Scientist: What is the target?

Colleague: It is TsaB from Candidatus Woesebacteria, the dimerization subunit of the tRNA threonylcarbamoyltransferase complex, or possibly one domain of it. The site is mostly beta strands and neighbouring loops, with a mix of hydrophobic and charged side chains.

Scientist: The binder is a nanobody, and both chains are numbered sequentially, with no antibody numbering scheme.

Target: MKLYIDTSNSQNIKIILDEEVFETQSHKNSSQFLLSFIDESLKKKKKKIRDIKSIEVNVGPGSFTGLRVGVSVANILGYELNIPVNGVDIKTKKYLNIKYE

Starting nanobody: QVQLVESGGGLVQAGDSLRLSCAASGRTDSSSFIGWFRQALGKEREFVAVIAMGFSFTYYTDSVKGRFTISRDNAKNTVYLQMNSLKPEDTAVYYCARADKGSGSLRNFGDTVDYWGQGTQVTVSS

In silico complex, binder last:
Amino acid sequence: MKLYIDTSNSQNIKIILDEEVFETQSHKNSSQFLLSFIDESLKKKKKKIRDIKSIEVNVGPGSFTGLRVGVSVANILGYELNIPVNGVDIKTKKYLNIKYE
Amino acid sequence: QVQLVESGGGLVQAGDSLRLSCAASGRTDSSSFIGWFRQALGKEREFVAVIAMGFSFTYYTDSVKGRFTISRDNAKNTVYLQMNSLKPEDTAVYYCARADKGSGSLRNFGDTVDYWGQGTQVTVSS
């Protein structure tokens, strides 16, 4: 499945799994919270983290603090699962960086 | 406050191509979705295609896959629908729509639309 991550709004988190949107409000937009929300959403679809085969993440425009969290989690997952992020093989380029995008 | 203006409709023959444009005025953020619906005479309005404004996500109804392509130009705040290999059954009023999609299936995108355009007529003769 493909995971879409959108943390461009500082007050909420959106992800898309299999064309279904999961959304939650967050006053503390952290990598730990986003990872927990992704795992919780996967469980609702009876899926596991290893079922993710590619990731797309919103790199902007939007909240810098929010975008940083989304990009960080996407990079971590892309590296650990050995899957592309925004069409890029993370092992080859190491990381996406929102400071330049 | 967002306004959506469709253009590019017209009368064409089966097999022809047509490109619709949806110009958005007002603020459109990267977390929103813009899409197209159509309504044939005597039928309910149906979903055609949607594009995310912040990443490469697109989604199409089955009847247009491989023939229609949705795209965007963020510099112009414009979304396009390229319609190839047009059929008489594609005849409809085409509406542009915008939503800040909440939780739920994107097959139900219409349930979260907050702005509609006025529509543009597409007529495909045999």
């Amino acid at each position: 499945m493909k995971l879409y991550i959108d943390t461009s709004n500082s007050q909420n988190i959106k992800i898309i799994l299999d064309e279904e949107v999961f959304e939650t409000q967050s006053h503390k937009n952290s990598s730990q919270f986003l990872l927990s929300f992704i795992d919780e959403s996967l469980k609702k679809k009876k899926k596991k983290i290893r079922d993710i085969k590619s990731i797309e993440v919103n790199v902007g425009p939007g909240s810098f603090t929010g975008l940083r969290v989304g990009v960080s989690v996407a990079n971590i997952l892309g590296y650990e699962l050995n899957i592309p992020v925004n069409g890029v093989d993370i092992k080859t380029k190491k990381y996406l960086n929102i400071k330049y995008e | 406050q967002v306004q959506l203006v469709e253009s590019g409709g017209g009368l064409v023959q089966a097999g022809d191509s047509l490109r619709l444009s949806c110009a958005a005025s007002g603020r459109t953020d990267s977390s929103s979705f813009i899409g197209w619906f159509r309504q044939a005479l005597g039928k309910e309005r149906e979903f055609v295609a949607v594009i995310a404004m912040g990443f490469s996500f697109t989604y199409y109804t089955d009847s247009v896959k491989g023939r229609f392509t949705i795209s965007r130009d963020n510099a112009k705040n414009t979304v396009y629908l390229q319609m190839n290999s047009l059929k008489p059954e594609d005849t409809a009023v085409y509406y542009c729509a915008r939503a800040d999609k909440g939780s739920g299936s994107l097959r139900n995108f219409g349930d979260t639309v907050d702005y509609w355009g006025q529509g543009t007529q597409v007529t495909v003769s045999s």

Colleague: All structures and binding effects here are computed estimates that only experiments could confirm. The starting design has no reliably predicted position on the target, and it is the current lead until a variant beats it.

Scientist: Tell me plainly whether Phe55 to Tyr, in the binder's CDR2, helps or harms binding.

Colleague: It harms predicted binding. Tyrosine adds a hydroxyl to the ring, which can be costly if buried without a partner. Neither version has a dependable pose, though, so I can't say that happens here.

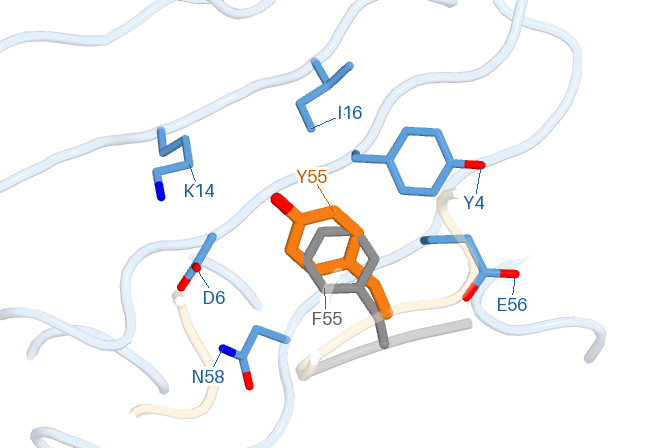
Phe55 to Tyr near target Tyr4, Asp6, Lys14, Ile16, Glu56 and Asn58, with the old side chain gray, the new one orange and target residues blue. The close-ups each come from a single predicted structure, whose polar contacts are dashed; the discussion ignores those that don't recur across predictions.

Scientist: Rank Ser103 to Leu, in CDR3, against the current lead.

Colleague: The lead is predicted to bind more strongly. A small hydrogen-bonding side chain becomes a larger hydrophobic one, and the binder still has no settled position from which to read a cause.

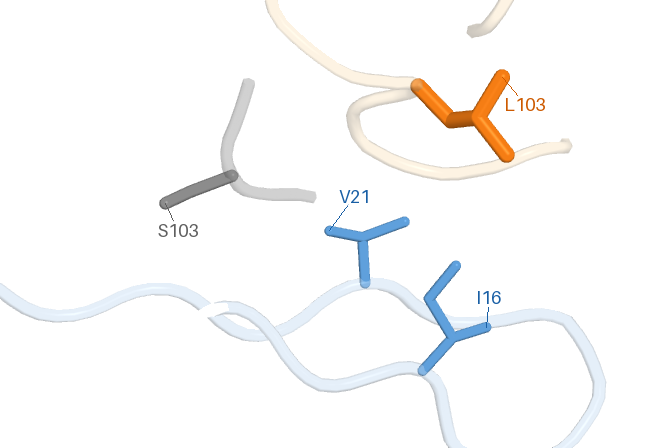
Ser103 to Leu near target Ile16 and Val21, with the old binder laid onto the new pose.

Scientist: Would Leu106 to Asn, also in CDR3, compromise the binder's hold?

Colleague: Yes, the predictions suggest so. An amide replaces a hydrophobic side chain of similar size. That might remove useful packing, but the placement is too uncertain to tell.

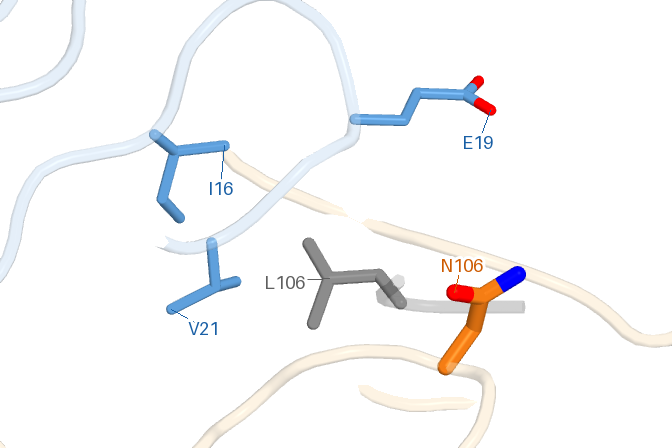
Leu106 to Asn beside target Ile16, Glu19 and Val21.

Scientist: Does Asp100 to Glu, in the same loop, leave binding intact?

Colleague: Yes, predicted binding is essentially untouched. The negative charge stays and reaches one carbon farther. No clear pose emerges, and the lead keeps its aspartate.

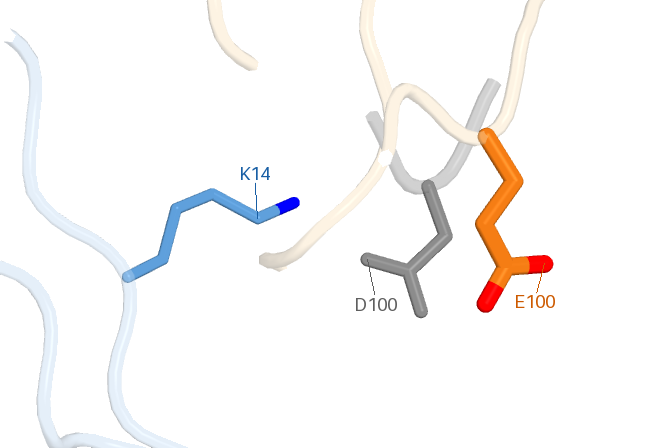
Asp100 to Glu beside target Lys14.

Scientist: How does the Ser103 to Tyr variant stack up?

Colleague: Behind the current lead in the predictions, with no trustworthy contacts. Tyrosine has a hydroxyl and leucine doesn't, yet both do worse than serine, so their shared bulk may be the problem.

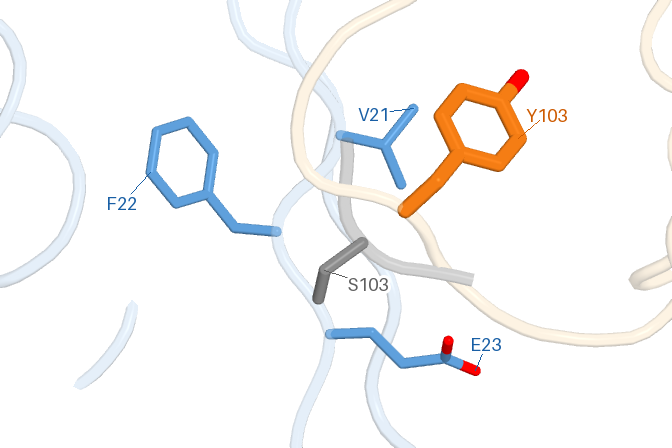
Ser103 to Tyr near target Val21, Phe22 and Glu23.

Scientist: Explain whether Gly102 to Asp, next door in CDR3, gains or loses affinity.

Colleague: It loses predicted affinity. Aspartate adds a negative charge and restricts a flexible point in the backbone. Either could matter, and with the binding position unresolved I can't separate them.

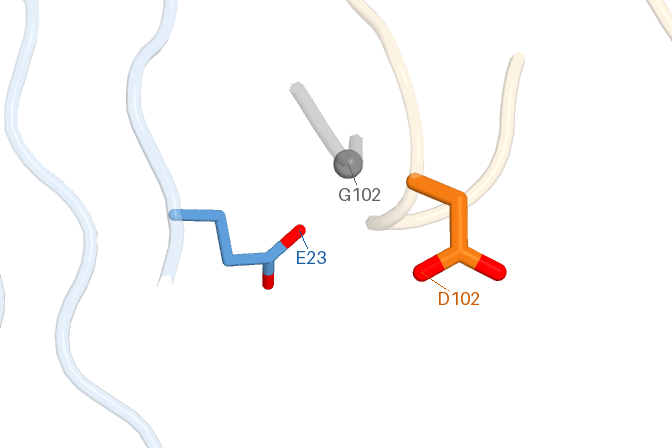
Gly102 to Asp beside target Glu23.

Scientist: Does Arg107 to Phe, farther along CDR3, help or harm?

Colleague: It is expected to harm binding. The loop trades a positive charge for an aromatic ring, at a site with several acidic residues. Charge might matter, but there are no reliable contacts to support that.

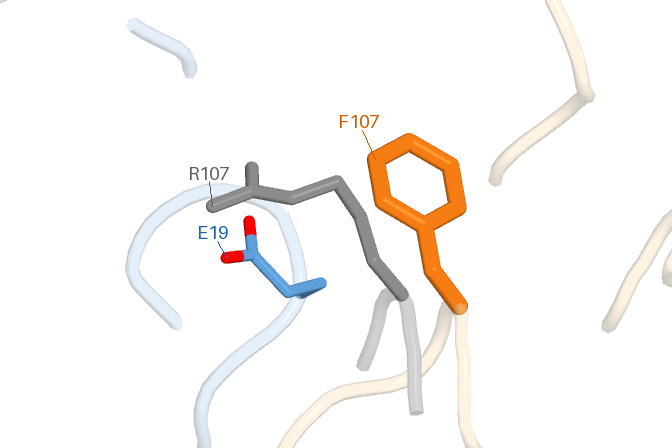
Arg107 to Phe near target Glu19, with the old binder laid onto the new pose.

Scientist: Which binds more strongly, the current lead or Ser30 to Lys in CDR1?

Colleague: Neither, as they look equivalent in the predictions. The long, positive side chain brings no evident benefit and the pose remains uncertain, so serine stays.

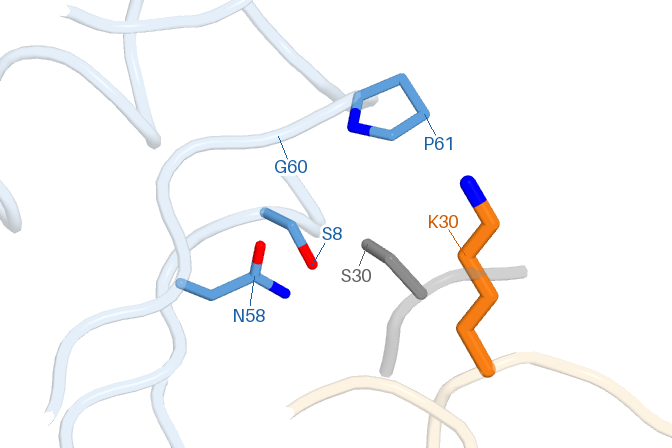
Ser30 to Lys near target Ser8, Asn58, Gly60 and Pro61.

Scientist: Would Ser105 to Thr, in CDR3, weaken the hold?

Colleague: Yes, the modelled hold weakens. Threonine keeps the hydroxyl and adds a methyl branch close to the backbone. With neither design firmly placed, the loss goes unexplained.

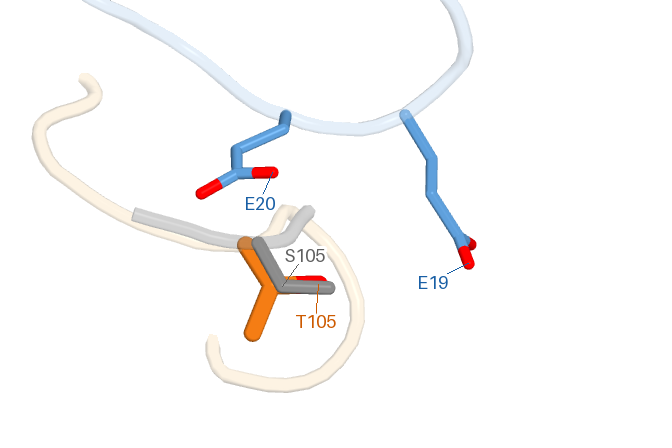
Ser105 to Thr beside target Glu19 and Glu20.

Scientist: Does Gly54 to Ala, in CDR2, leave binding intact?

Colleague: Yes, and it improves predicted binding. The binder now has a well-defined pose, with Ala54 resting against target Asn58. The methyl group probably adds a little packing, and it may also steady the loop, since alanine allows fewer backbone shapes than glycine. This variant becomes the current lead.

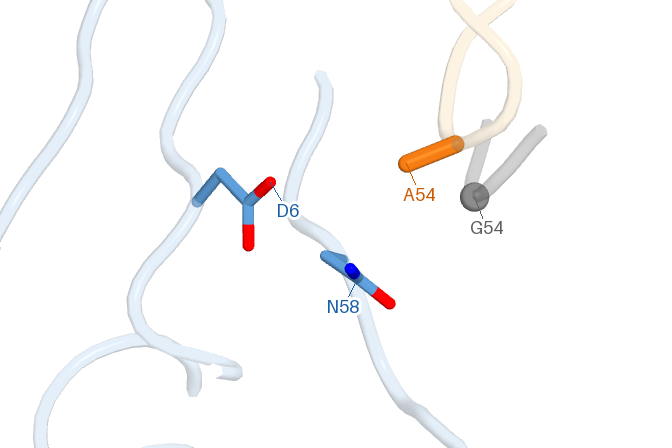
Gly54 to Ala near target Asp6 and Asn58.

Scientist: How does Gly104 to Leu, in CDR3, compare with that lead?

Colleague: It is predicted to fall far behind. In the lead, binder Gly104 forms a backbone-to-backbone hydrogen bond with target Val21, the kind of link that pairs beta strands. With leucine, the whole pose becomes unreliable. A side chain may obstruct that close approach.

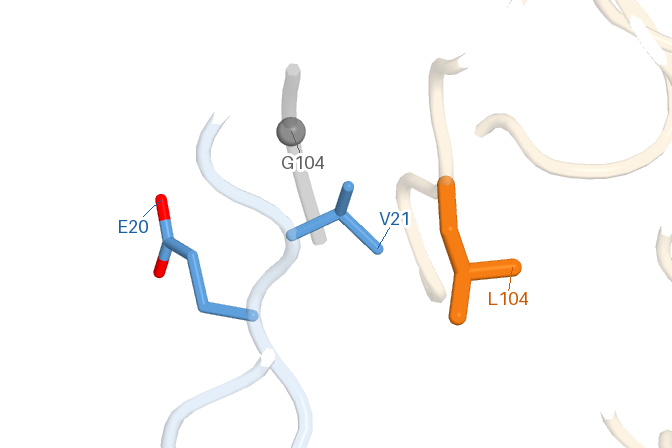
Gly104 to Leu near target Glu20 and Val21, with the variant laid onto the earlier design's pose.

Scientist: Does Gly104 to Lys gain or lose affinity?

Colleague: It loses a great deal of predicted affinity. Lysine might seem a good match for nearby target Glu20, but the defined pose disappears again, and the backbone bond to target Val21 can no longer be counted on. A charged side chain does not rescue the position.

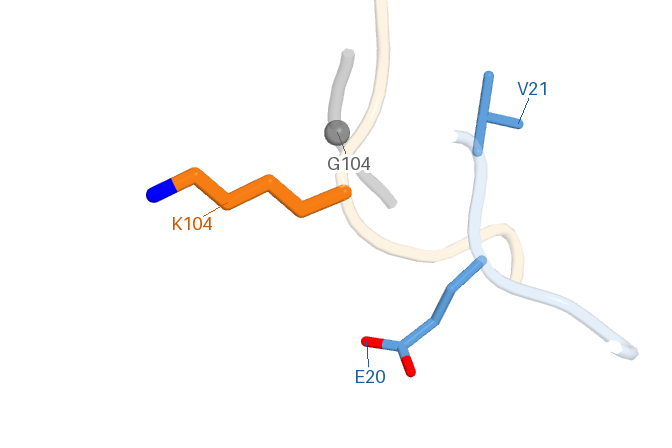
Gly104 to Lys near target Glu20 and Val21.

Scientist: And does Gly104 to Ser help or harm?

Colleague: It harms predicted binding severely, and again leaves no dependable pose. Hydrophobic, charged and small polar replacements all fare badly. I infer that pairing with target Val21 either leaves no room for a side chain or needs a backbone shape that only glycine adopts easily.

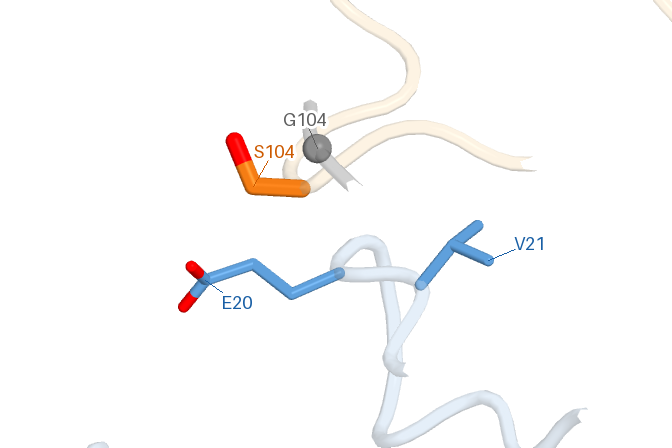
Gly104 to Ser near target Glu20 and Val21.

Scientist: Rank Ser31 to Arg, in CDR1, against the current lead.

Colleague: The lead has the stronger predicted binding. Arginine keeps the backbone hydrogen bond that Ser31 makes to target Lys14, and adds a hydrogen bond to target Asn12 and a salt bridge with target Glu23. However, binder Ser30 loses its hydrogen bonds to target Asn58 and the backbone of target Pro61, and binder Ala54 comes away from that same Asn58. The new contacts seem to cost more elsewhere than they bring locally.

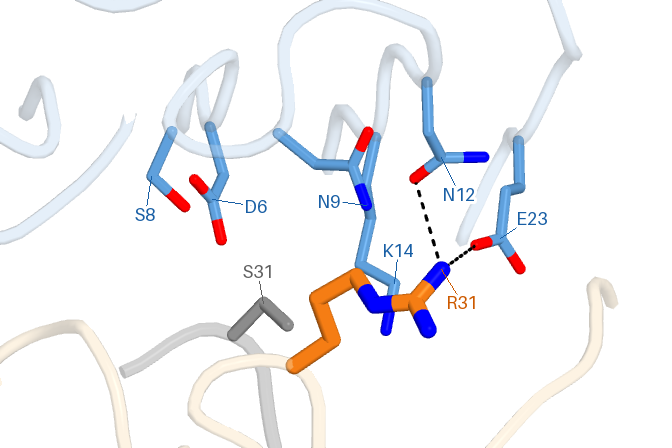
Ser31 to Arg among target Asp6, Ser8, Asn9, Asn12, Lys14 and Glu23.

Scientist: Would Ser56 to Arg, in CDR2, compromise the hold?

Colleague: Yes, the predicted hold is weaker. Binder Ser56 hydrogen-bonds to target Lys2 and Glu56, and its backbone also bonds to that glutamate. With arginine there is no reliable pose. It could in principle pair with the glutamate, but it may be too long for this compact network, and it brings a positive charge near the lysine.

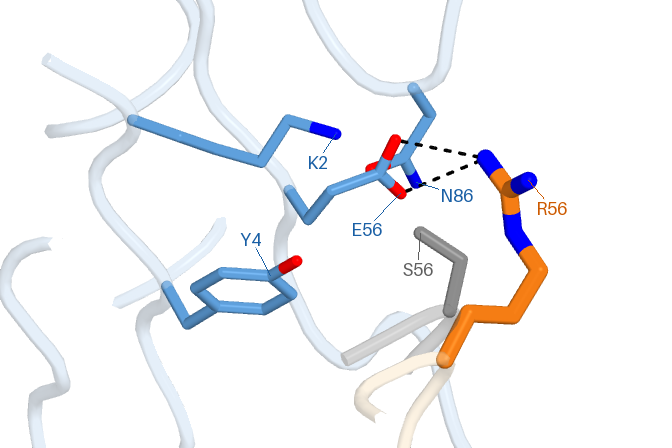
Ser56 to Arg near target Lys2, Tyr4, Glu56 and Asn86.

Scientist: Does Phe57 to Leu, also in CDR2, leave binding intact?

Colleague: Yes, and the predicted improvement is large, making this the current lead. Leucine sits against target Tyr4 and Ile16 just as phenylalanine does, so the changes in contacts lie elsewhere. Binder Phe33 gains packing with target Val21, and the backbones of binder Asp100 and Gly102 gain hydrogen bonds to target Lys14 and Glu23, respectively. In exchange, Asp100 gives up its salt bridge with target Lys14, while binder Lys101 loses its backbone bond to that lysine and its contact with target Val21.

The smaller side chain may cover the same hydrophobic patch while letting CDR1 and CDR3 settle better, though the contacts alone don't account for so large a gain.

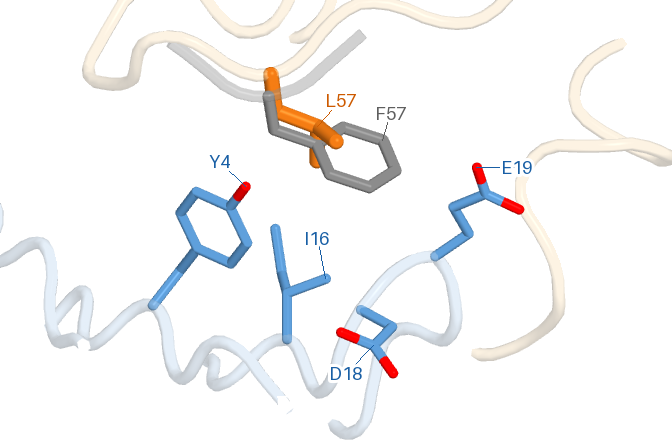
Phe57 to Leu near target Tyr4, Ile16, Asp18 and Glu19.

Scientist: How does Ser56 to Thr stack up against that lead?

Colleague: Ahead of it in predicted binding, so it is carried forward. Threonine keeps serine's hydrogen bonds to target Lys2 and Glu56, including the one from its backbone, and now also packs against the glutamate. Unlike arginine, it preserves a short reach and a hydroxyl, and its extra methyl probably supplies the added contact.

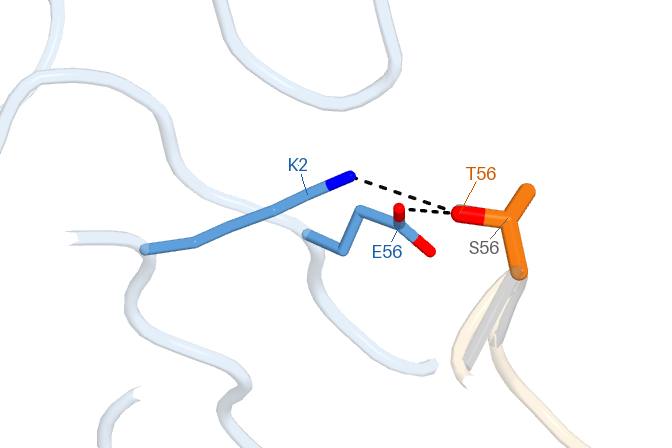
Ser56 to Thr beside target Lys2 and Glu56.

Scientist: Which design is best overall?

Colleague: The one combining Gly54 to Ala, Phe57 to Leu and Ser56 to Thr, all in CDR2. It has a well-defined modelled interface and is predicted to bind far better than the start.

Final nanobody: QVQLVESGGGLVQAGDSLRLSCAASGRTDSSSFIGWFRQALGKEREFVAVIAMAFTLTYYTDSVKGRFTISRDNAKNTVYLQMNSLKPEDTAVYYCARADKGSGSLRNFGDTVDYWGQGTQVTVSS

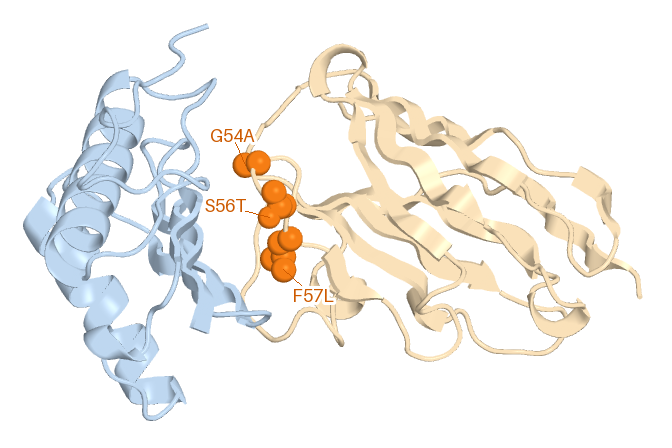
The whole final complex, with the target pale blue, the binder pale orange and the side chains that differ from the start as orange spheres.

Scientist: So what does this target want from a binder?

Colleague: The predictions favor a compact CDR2 fitted against the target's strands. That means alanine at binder position 54 against target Asn58, threonine at 56 bridging target Lys2 and Glu56, and leucine at 57 on target Tyr4 and Ile16. Binder Phe55, preferred over tyrosine in the starting design, lies across target Tyr4, Ile5, Asp6, Ile16, Glu56, Val57 and Asn58.

In CDR3 they favor backbone hydrogen bonding, with binder Asp100 to target Lys14, Gly102 to target Glu23, Gly104 to target Val21 and Leu106 to target Glu19. Leu106 also packs against target Glu19 and Val21, and binder Ser103 bonds to the backbone of target Glu23, which fits the preference for a hydrophobic residue at 106 and a small one at 103. In CDR1, the binder's Ser30 and Ser31 provide hydrogen bonds and its Phe33 covers target Ile16 and Val21.

Above all, the predictions argue against replacing binder Gly104. They also disfavor arginine at 31 or 56 and, on the less certain evidence of the starting design, bulk at 103, aspartate at 102, threonine at 105 and phenylalanine at 107. They favor modest changes that preserve the surrounding fit over long side chains that reach for a new salt bridge.